# Designing an antibody against SdhE

The target is the bacterial FAD assembly factor SdhE.

Target sequence: MTTEAELNRLKWQCRRGMLELDLFLQNFLEGSYNKLPQKDQGLFAELLSNTDQDLYAWLTGQEEPSNEAFKRMVKLIRQQPKTIF

Starting antibody Fv, numbered sequentially along each chain: VH: EVQLQESGPSLVKPSQTLSLTCSVTGDSVTEQQWSWIRKFPGNKLEYMGYIAYDGSTFYHPSLKSRISITRDTSKNQYYLQLNSVTTEDTATYYCARGLGKYWGQGTSVTVSS VL: DIVLTQSPATLSVTPGDSVSLSCRASQSIDNQLHWYQQKSHESPRLLIKYASRLLSGIPSRFSGSGSGTDFTLSINSVETEDFGMYFCQQVKNKSKTFGGGTKLEIK

All structures and changes in binding here come from computation, not experiment.

## The CDR1 loops and their neighbours

Problem: Heavy-chain Glu31 forms a salt bridge with target Lys75 and a backbone hydrogen bond to Arg78, while light-chain Gln32 only grazes target Gln53. What follows from heavy-chain Glu31 to Asp with light-chain Gln32 to Trp?

Solution: Predicted affinity is higher, and this becomes the running best. Asp31 keeps the hydrogen bond but loses the salt bridge. Trp32 lies against target Met18, Gln53 and Tyr56, and light-chain Lys94 now pairs with target Glu20. The broad indole ring plausibly drives the gain, though neither mutation is tested alone.

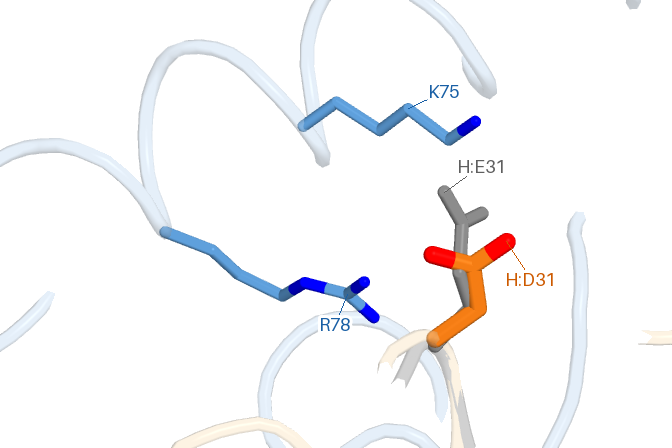
Heavy-chain Glu31 to Asp beside target Lys75 and Arg78, with the old side chain gray, the new one orange and the target's residues blue. Throughout, dashed lines are the polar contacts of just the one model drawn; the text follows the consensus of the predictions, so the two can differ.

Problem: Heavy-chain Gln32 hydrogen-bonds to target Glu64, and light-chain Arg53 forms a salt bridge with target Asp54. How does heavy-chain Gln32 to Thr with light-chain Arg53 to Tyr fare?

Solution: It ranks far lower and is dropped. Thr32 rests against target Glu63 and Glu64, but Tyr53 finds no lasting partner. Heavy-chain Asp31 and Leu99 also lose their backbone hydrogen bonds. Giving up polar pairings on both chains probably unsettles the fit.

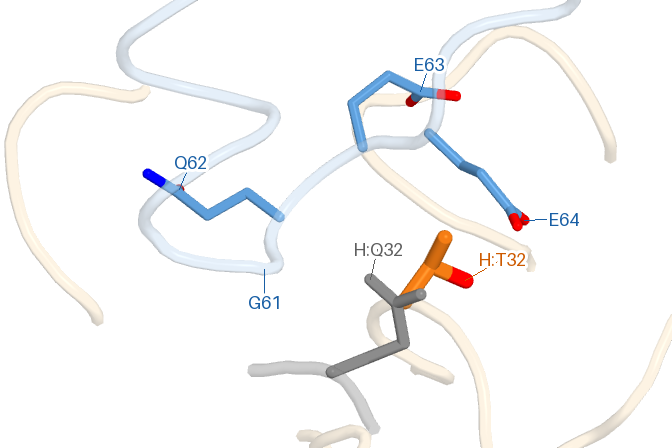
Heavy-chain Gln32 to Thr near target Gly61, Gln62, Glu63 and Glu64.

## CDR-H3 and the light-chain edge

Problem: Heavy-chain Gly98 sits in slight contact with target Gly61 and Gln62. What does Gly98 to Arg do?

Solution: The variant scores far below the running best, and its placement on the target is uncertain. Glycine may be needed here for its small size or its backbone freedom.

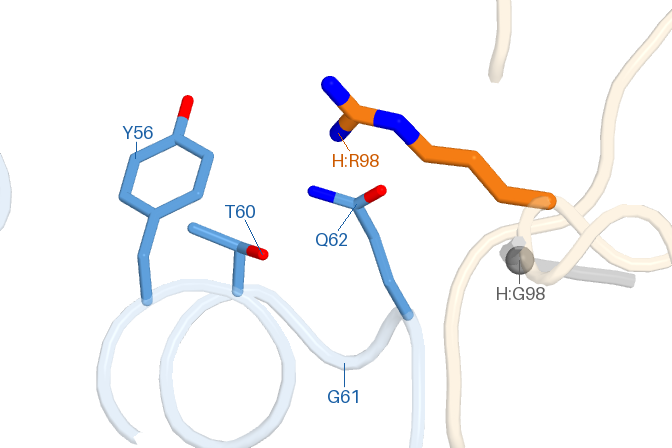
Heavy-chain Gly98 to Arg near target Tyr56, Thr60, Gly61 and Gln62.

Problem: Light-chain Lys49, a framework residue, forms a salt bridge with target Glu63. Light-chain Tyr50 lies against target Gln53 and hydrogen-bonds to its backbone. What of Lys49 to His with Tyr50 to Glu?

Solution: The pair is predicted to impair binding severely, and no reliable bound arrangement emerges. Removing a positive charge and adding a negative one probably suits this acidic surface poorly.

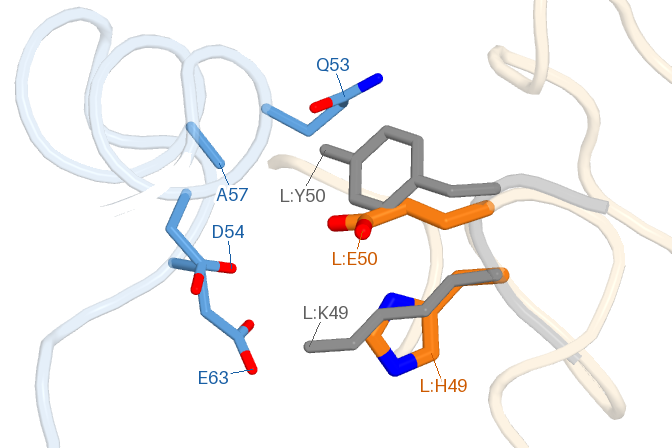
Light-chain Lys49 to His and Tyr50 to Glu near target Gln53, Asp54, Ala57 and Glu63.

Problem: Heavy-chain Gly98 still just brushes target Gly61 and Gln62. How does an uncharged replacement, Gly98 to Gln, compare?

Solution: Predicted affinity is far lower, although Gln98 makes contact with target Gln62 and Glu63. Charge alone therefore seems not to explain the arginine result, which points back to size or loop shape.

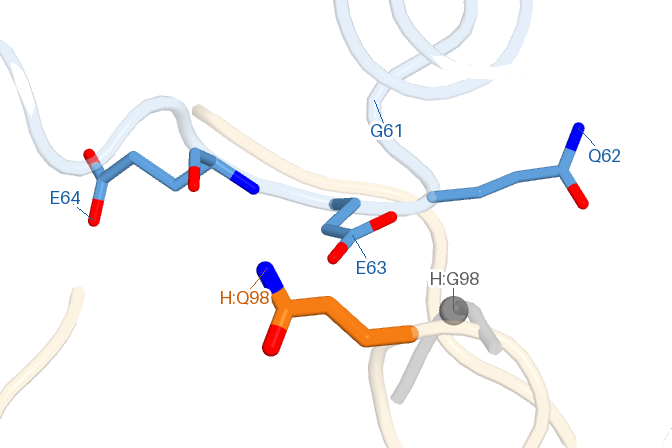
Heavy-chain Gly98 to Gln near target Gly61, Gln62, Glu63 and Glu64.

Problem: Light-chain Asn31 hydrogen-bonds to target Gln53. What happens with Asn31 to Arg?

Solution: The variant ranks about level, so the running best stands. Arg31 holds no persistent contact with the target, suggesting that the hydrogen bond contributes little.

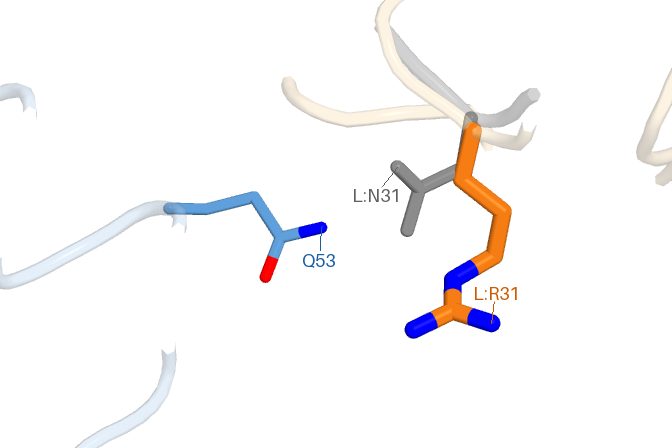
Light-chain Asn31 to Arg beside target Gln53.

## The heavy chain around target Thr60 and Gly61

Problem: Heavy-chain Tyr53 nestles against target Phe24, Thr60 and Arg78. What is the effect of Tyr53 to Ala?

Solution: It scores far below the running best. Ala53 makes no stable contact, and the salt bridge between light-chain Lys94 and target Glu20 disappears. A methyl group presumably cannot cover the surface that the ring did.

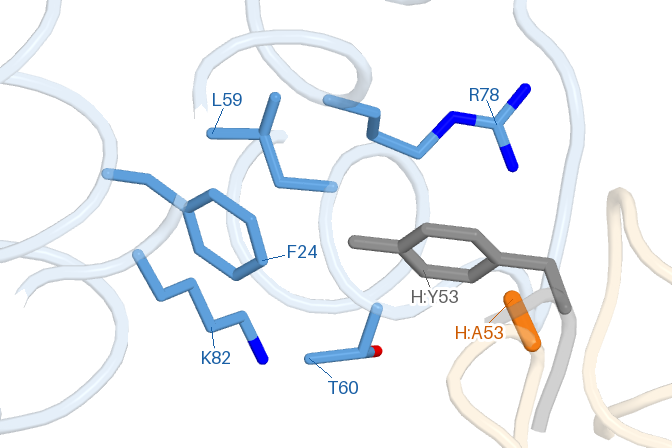
Heavy-chain Tyr53 to Ala near target Phe24, Leu59, Thr60 and Arg78.

Problem: Heavy-chain Gln33 shares a backbone-to-backbone hydrogen bond with target Gly61 and leans on Gln62. Where does Gln33 to Ser rank?

Solution: It ranks lower and is set aside. Ser33 keeps the backbone bond and adds a hydrogen bond to the backbone of target Thr60, while heavy-chain Asp31 pairs with target Lys75. These gains apparently fail to offset losing the Gln62 contact and the light-chain Lys94 salt bridge.

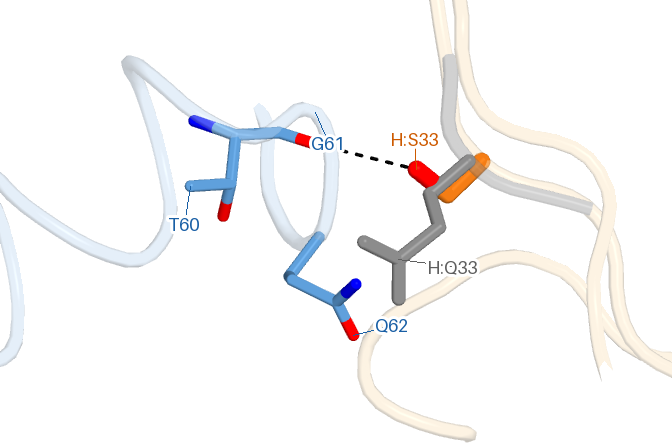
Heavy-chain Gln33 to Ser near target Thr60, Gly61 and Gln62.

Problem: Heavy-chain Gln32 hydrogen-bonds to target Glu64. What does Gln32 to Phe bring?

Solution: It is predicted to improve binding and becomes the running best. The ring settles against target Gly61 and Glu64, and heavy-chain Tyr53 gains a hydrogen bond to the backbone of target Leu59. Covering this loop with a flat surface may be worth more than an exposed hydrogen bond, for which water competes.

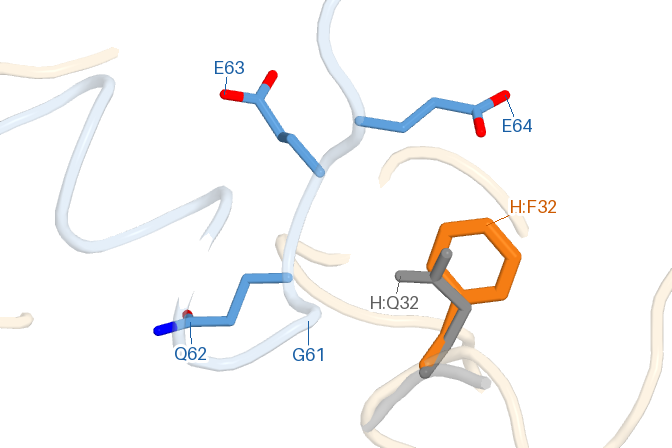
Heavy-chain Gln32 to Phe near target Gly61, Gln62, Glu63 and Glu64.

## The target's Gln62 loop and its flanks

Problem: Light-chain Lys49 pairs with target Glu63. Does Lys49 to Arg, which keeps the charge, make a difference?

Solution: Predicted affinity is about the same, and lysine stays. Arg49 only skims target Glu63, so a positive charge nearby may serve as well as a close salt bridge.

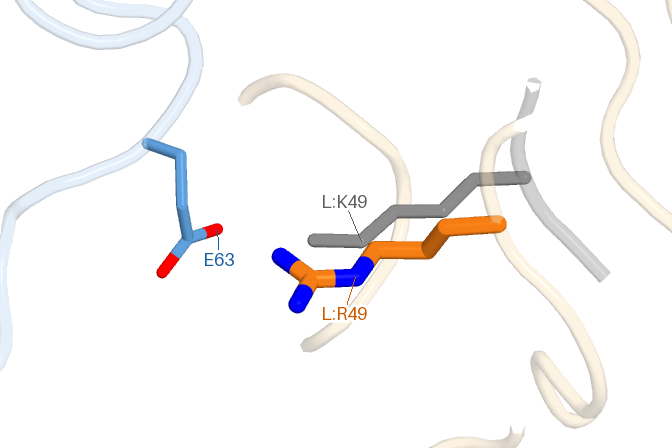
Light-chain Lys49 to Arg beside target Glu63.

Problem: Light-chain Lys96 hydrogen-bonds to target Gln62. How does Lys96 to Arg compare?

Solution: It scores level with the running best and is not kept. Arg96 hardly reaches target Gln62, and heavy-chain Gln33 also loses its contact there. The contacts do not explain why this costs nothing evident.

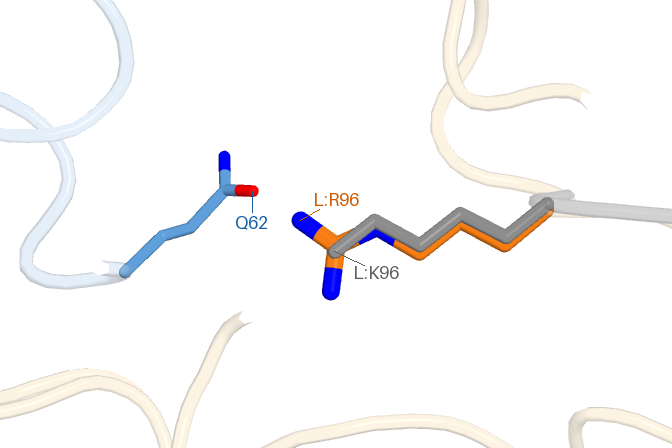
Light-chain Lys96 to Arg beside target Gln62.

Problem: Heavy-chain Tyr53 hydrogen-bonds to the backbone of target Leu59 and rests on Thr60 and Arg78. Light-chain Trp32 covers target Met18, Gln53 and Tyr56. What comes of heavy-chain Tyr53 to Phe with light-chain Trp32 to Lys?

Solution: Predicted affinity is lower, despite a new salt bridge between heavy-chain Arg97 and target Glu64. Phe53 lacks the hydrogen bond but lies against target Phe24, Thr60 and Arg78, whereas Lys32 merely grazes Gln53. Losing the indole looks the likelier cause, though the mutations are not separated.

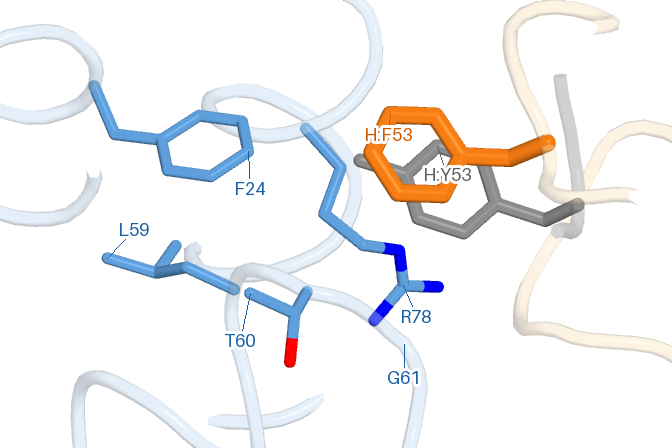
Heavy-chain Tyr53 to Phe near target Phe24, Leu59, Thr60, Gly61 and Arg78.

Problem: Heavy-chain Phe32 lies against target Gly61 and Glu64, and light-chain Lys96 hydrogen-bonds to target Gln62. What about heavy-chain Phe32 to His with light-chain Lys96 to Tyr?

Solution: The ranking is essentially unchanged, and neither is adopted. His32 still meets target Glu64 and Tyr96 preserves the hydrogen bond, although light-chain Trp32 loses touch with target Tyr56. Each replacement may do much of the old residue's job, or their effects may cancel.

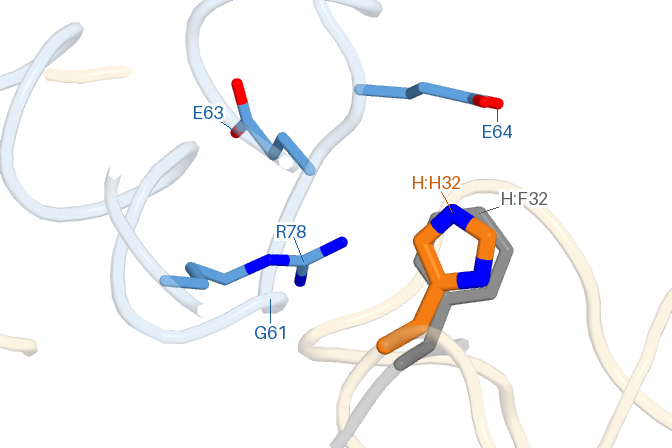
Heavy-chain Phe32 to His near target Gly61, Glu63, Glu64 and Arg78.

Problem: Heavy-chain Leu99 shares a backbone-to-backbone hydrogen bond with target Gln62 and presses against Gln62 and Glu63. What does Leu99 to Ile change?

Solution: This variant scores above the running best and replaces it. Ile99 makes the same contacts, so they do not explain the gain. Branching closer to the backbone might steady the loop.

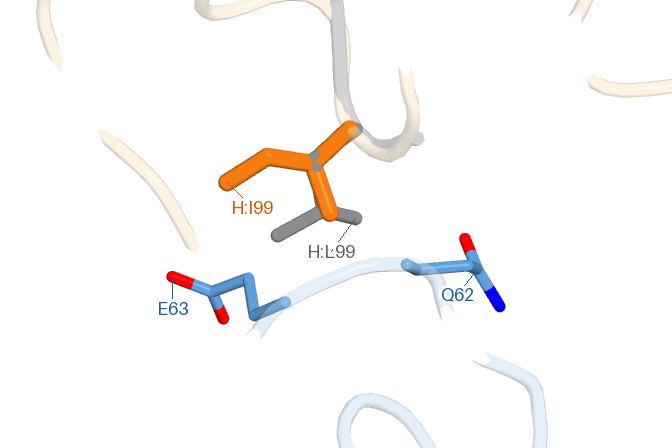
Heavy-chain Leu99 to Ile near target Gln62 and Glu63.

## CDR-H2 and the surrounding loops

Problem: Heavy-chain Tyr53 now touches target Thr60, Gly61 and Arg78 and hydrogen-bonds to the Leu59 backbone. What results from Tyr53 to Glu?

Solution: The mutation is predicted to impair binding greatly. Glu53 forms a salt bridge with target Arg78 but gives up the other contacts. As with alanine, the missing ring is the likely cause.

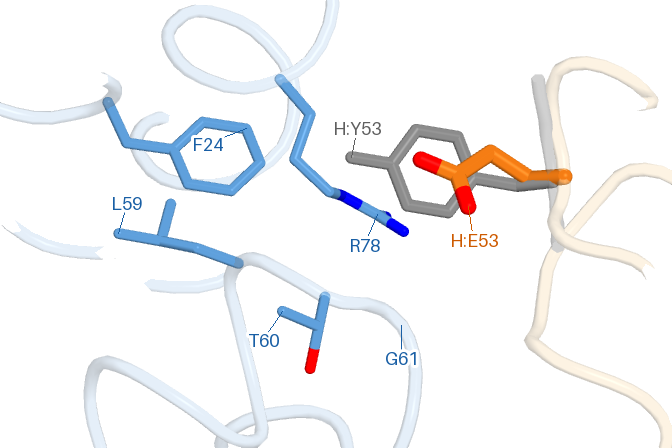
Heavy-chain Tyr53 to Glu near target Phe24, Leu59, Thr60, Gly61 and Arg78.

Problem: Heavy-chain Ala52 has no regular contact with the target, and light-chain Asn31 hydrogen-bonds to target Gln53. How does heavy-chain Ala52 to Gly with light-chain Asn31 to Ser rank?

Solution: It ranks higher, and both mutations join the running best. Gly52 stays clear of the target, Ser31 only brushes target Gln53, and heavy-chain Tyr53 loses its contacts with target Leu59 and Gly61. The contacts offer no explanation, and neither mutation can be credited alone.

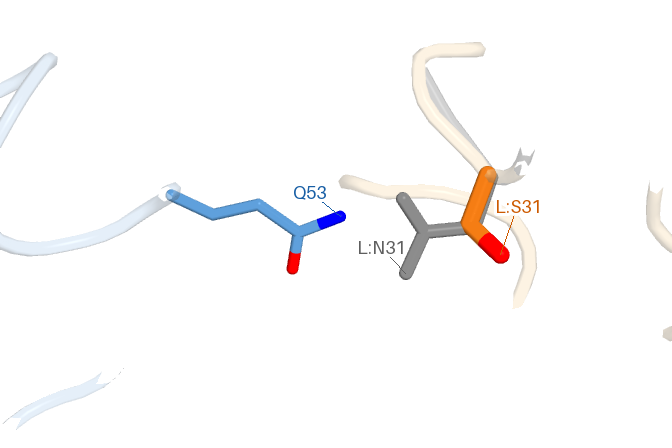
Light-chain Asn31 to Ser beside target Gln53.

Problem: Heavy-chain Phe32 rests on target Glu64, and light-chain Tyr50 on target Gln53. What follows from heavy-chain Phe32 to Val with light-chain Tyr50 to Arg?

Solution: Predicted affinity is far lower. Val32 touches target Gly61 and Glu64, and Arg50 keeps the Gln53 contact while forming salt bridges with Asp54 and Glu63. However, the binder loses its links to target Met18, Glu20 and, through heavy-chain Asp31, Arg78. Replacing both rings may shift it at a cost that the new charge pairs cannot repay.

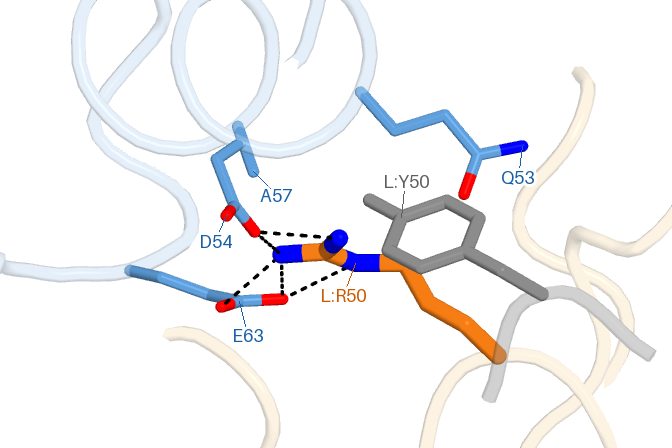
Light-chain Tyr50 to Arg near target Gln53, Asp54, Ala57 and Glu63.

Problem: Heavy-chain Asp31 makes a backbone hydrogen bond to target Arg78, and heavy-chain Gly98 lightly touches target Gln62. What do Asp31 to Trp and Gly98 to Leu do together?

Solution: The variant scores below the running best and is dropped. Trp31 keeps the hydrogen bond, Leu98 finds no steady partner, and heavy-chain Ile99 loses its backbone bond to target Gln62. The other Gly98 variants make leucine the likelier culprit, perhaps through a distorted loop.

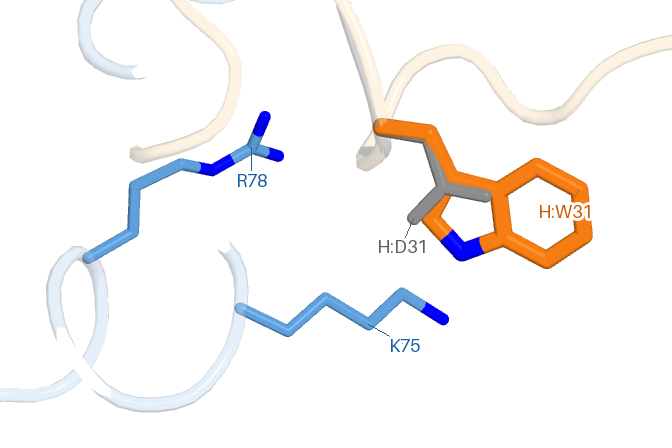
Heavy-chain Asp31 to Trp near target Lys75 and Arg78.

## The whole interface

The overall best carries heavy-chain Glu31 to Asp, Gln32 to Phe, Ala52 to Gly and Leu99 to Ile, with light-chain Asn31 to Ser and Gln32 to Trp. It ranks far higher than the starting design, and its interface is predicted with confidence.

Final sequence: VH: EVQLQESGPSLVKPSQTLSLTCSVTGDSVTDFQWSWIRKFPGNKLEYMGYIGYDGSTFYHPSLKSRISITRDTSKNQYYLQLNSVTTEDTATYYCARGIGKYWGQGTSVTVSS VL: DIVLTQSPATLSVTPGDSVSLSCRASQSIDSWLHWYQQKSHESPRLLIKYASRLLSGIPSRFSGSGSGTDFTLSINSVETEDFGMYFCQQVKNKSKTFGGGTKLEIK

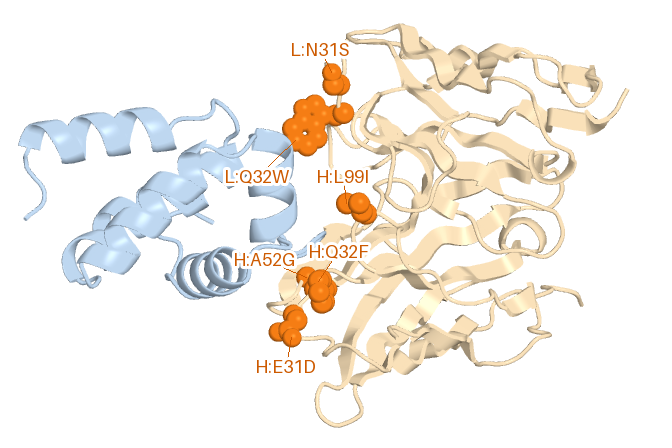
The final complex, with the target pale blue, the binder pale orange and side chains that differ from the start as orange spheres.

The predictions favor a binder that grips the target's Gly61 to Glu64 loop through backbone hydrogen bonds from heavy-chain Gln33 and Ile99, with glycine at heavy-chain position 98. Around that grip they favor aromatic rings: heavy-chain Tyr53 against target Thr60 and Arg78, heavy-chain Phe32 against Glu64 and, on evidence from paired mutations, light-chain Trp32 and Tyr50 around Gln53. Positive light-chain Lys49, Arg53 and Lys94 complement target Glu63, Asp54 and Glu20, while light-chain positions 31 and 96 tolerate some variety.

The predictions argue against enlarging heavy-chain Gly98, shortening heavy-chain Gln33 to serine and, probably, facing the acidic surface with negative charge. They also argue against trading an aromatic ring for a salt bridge.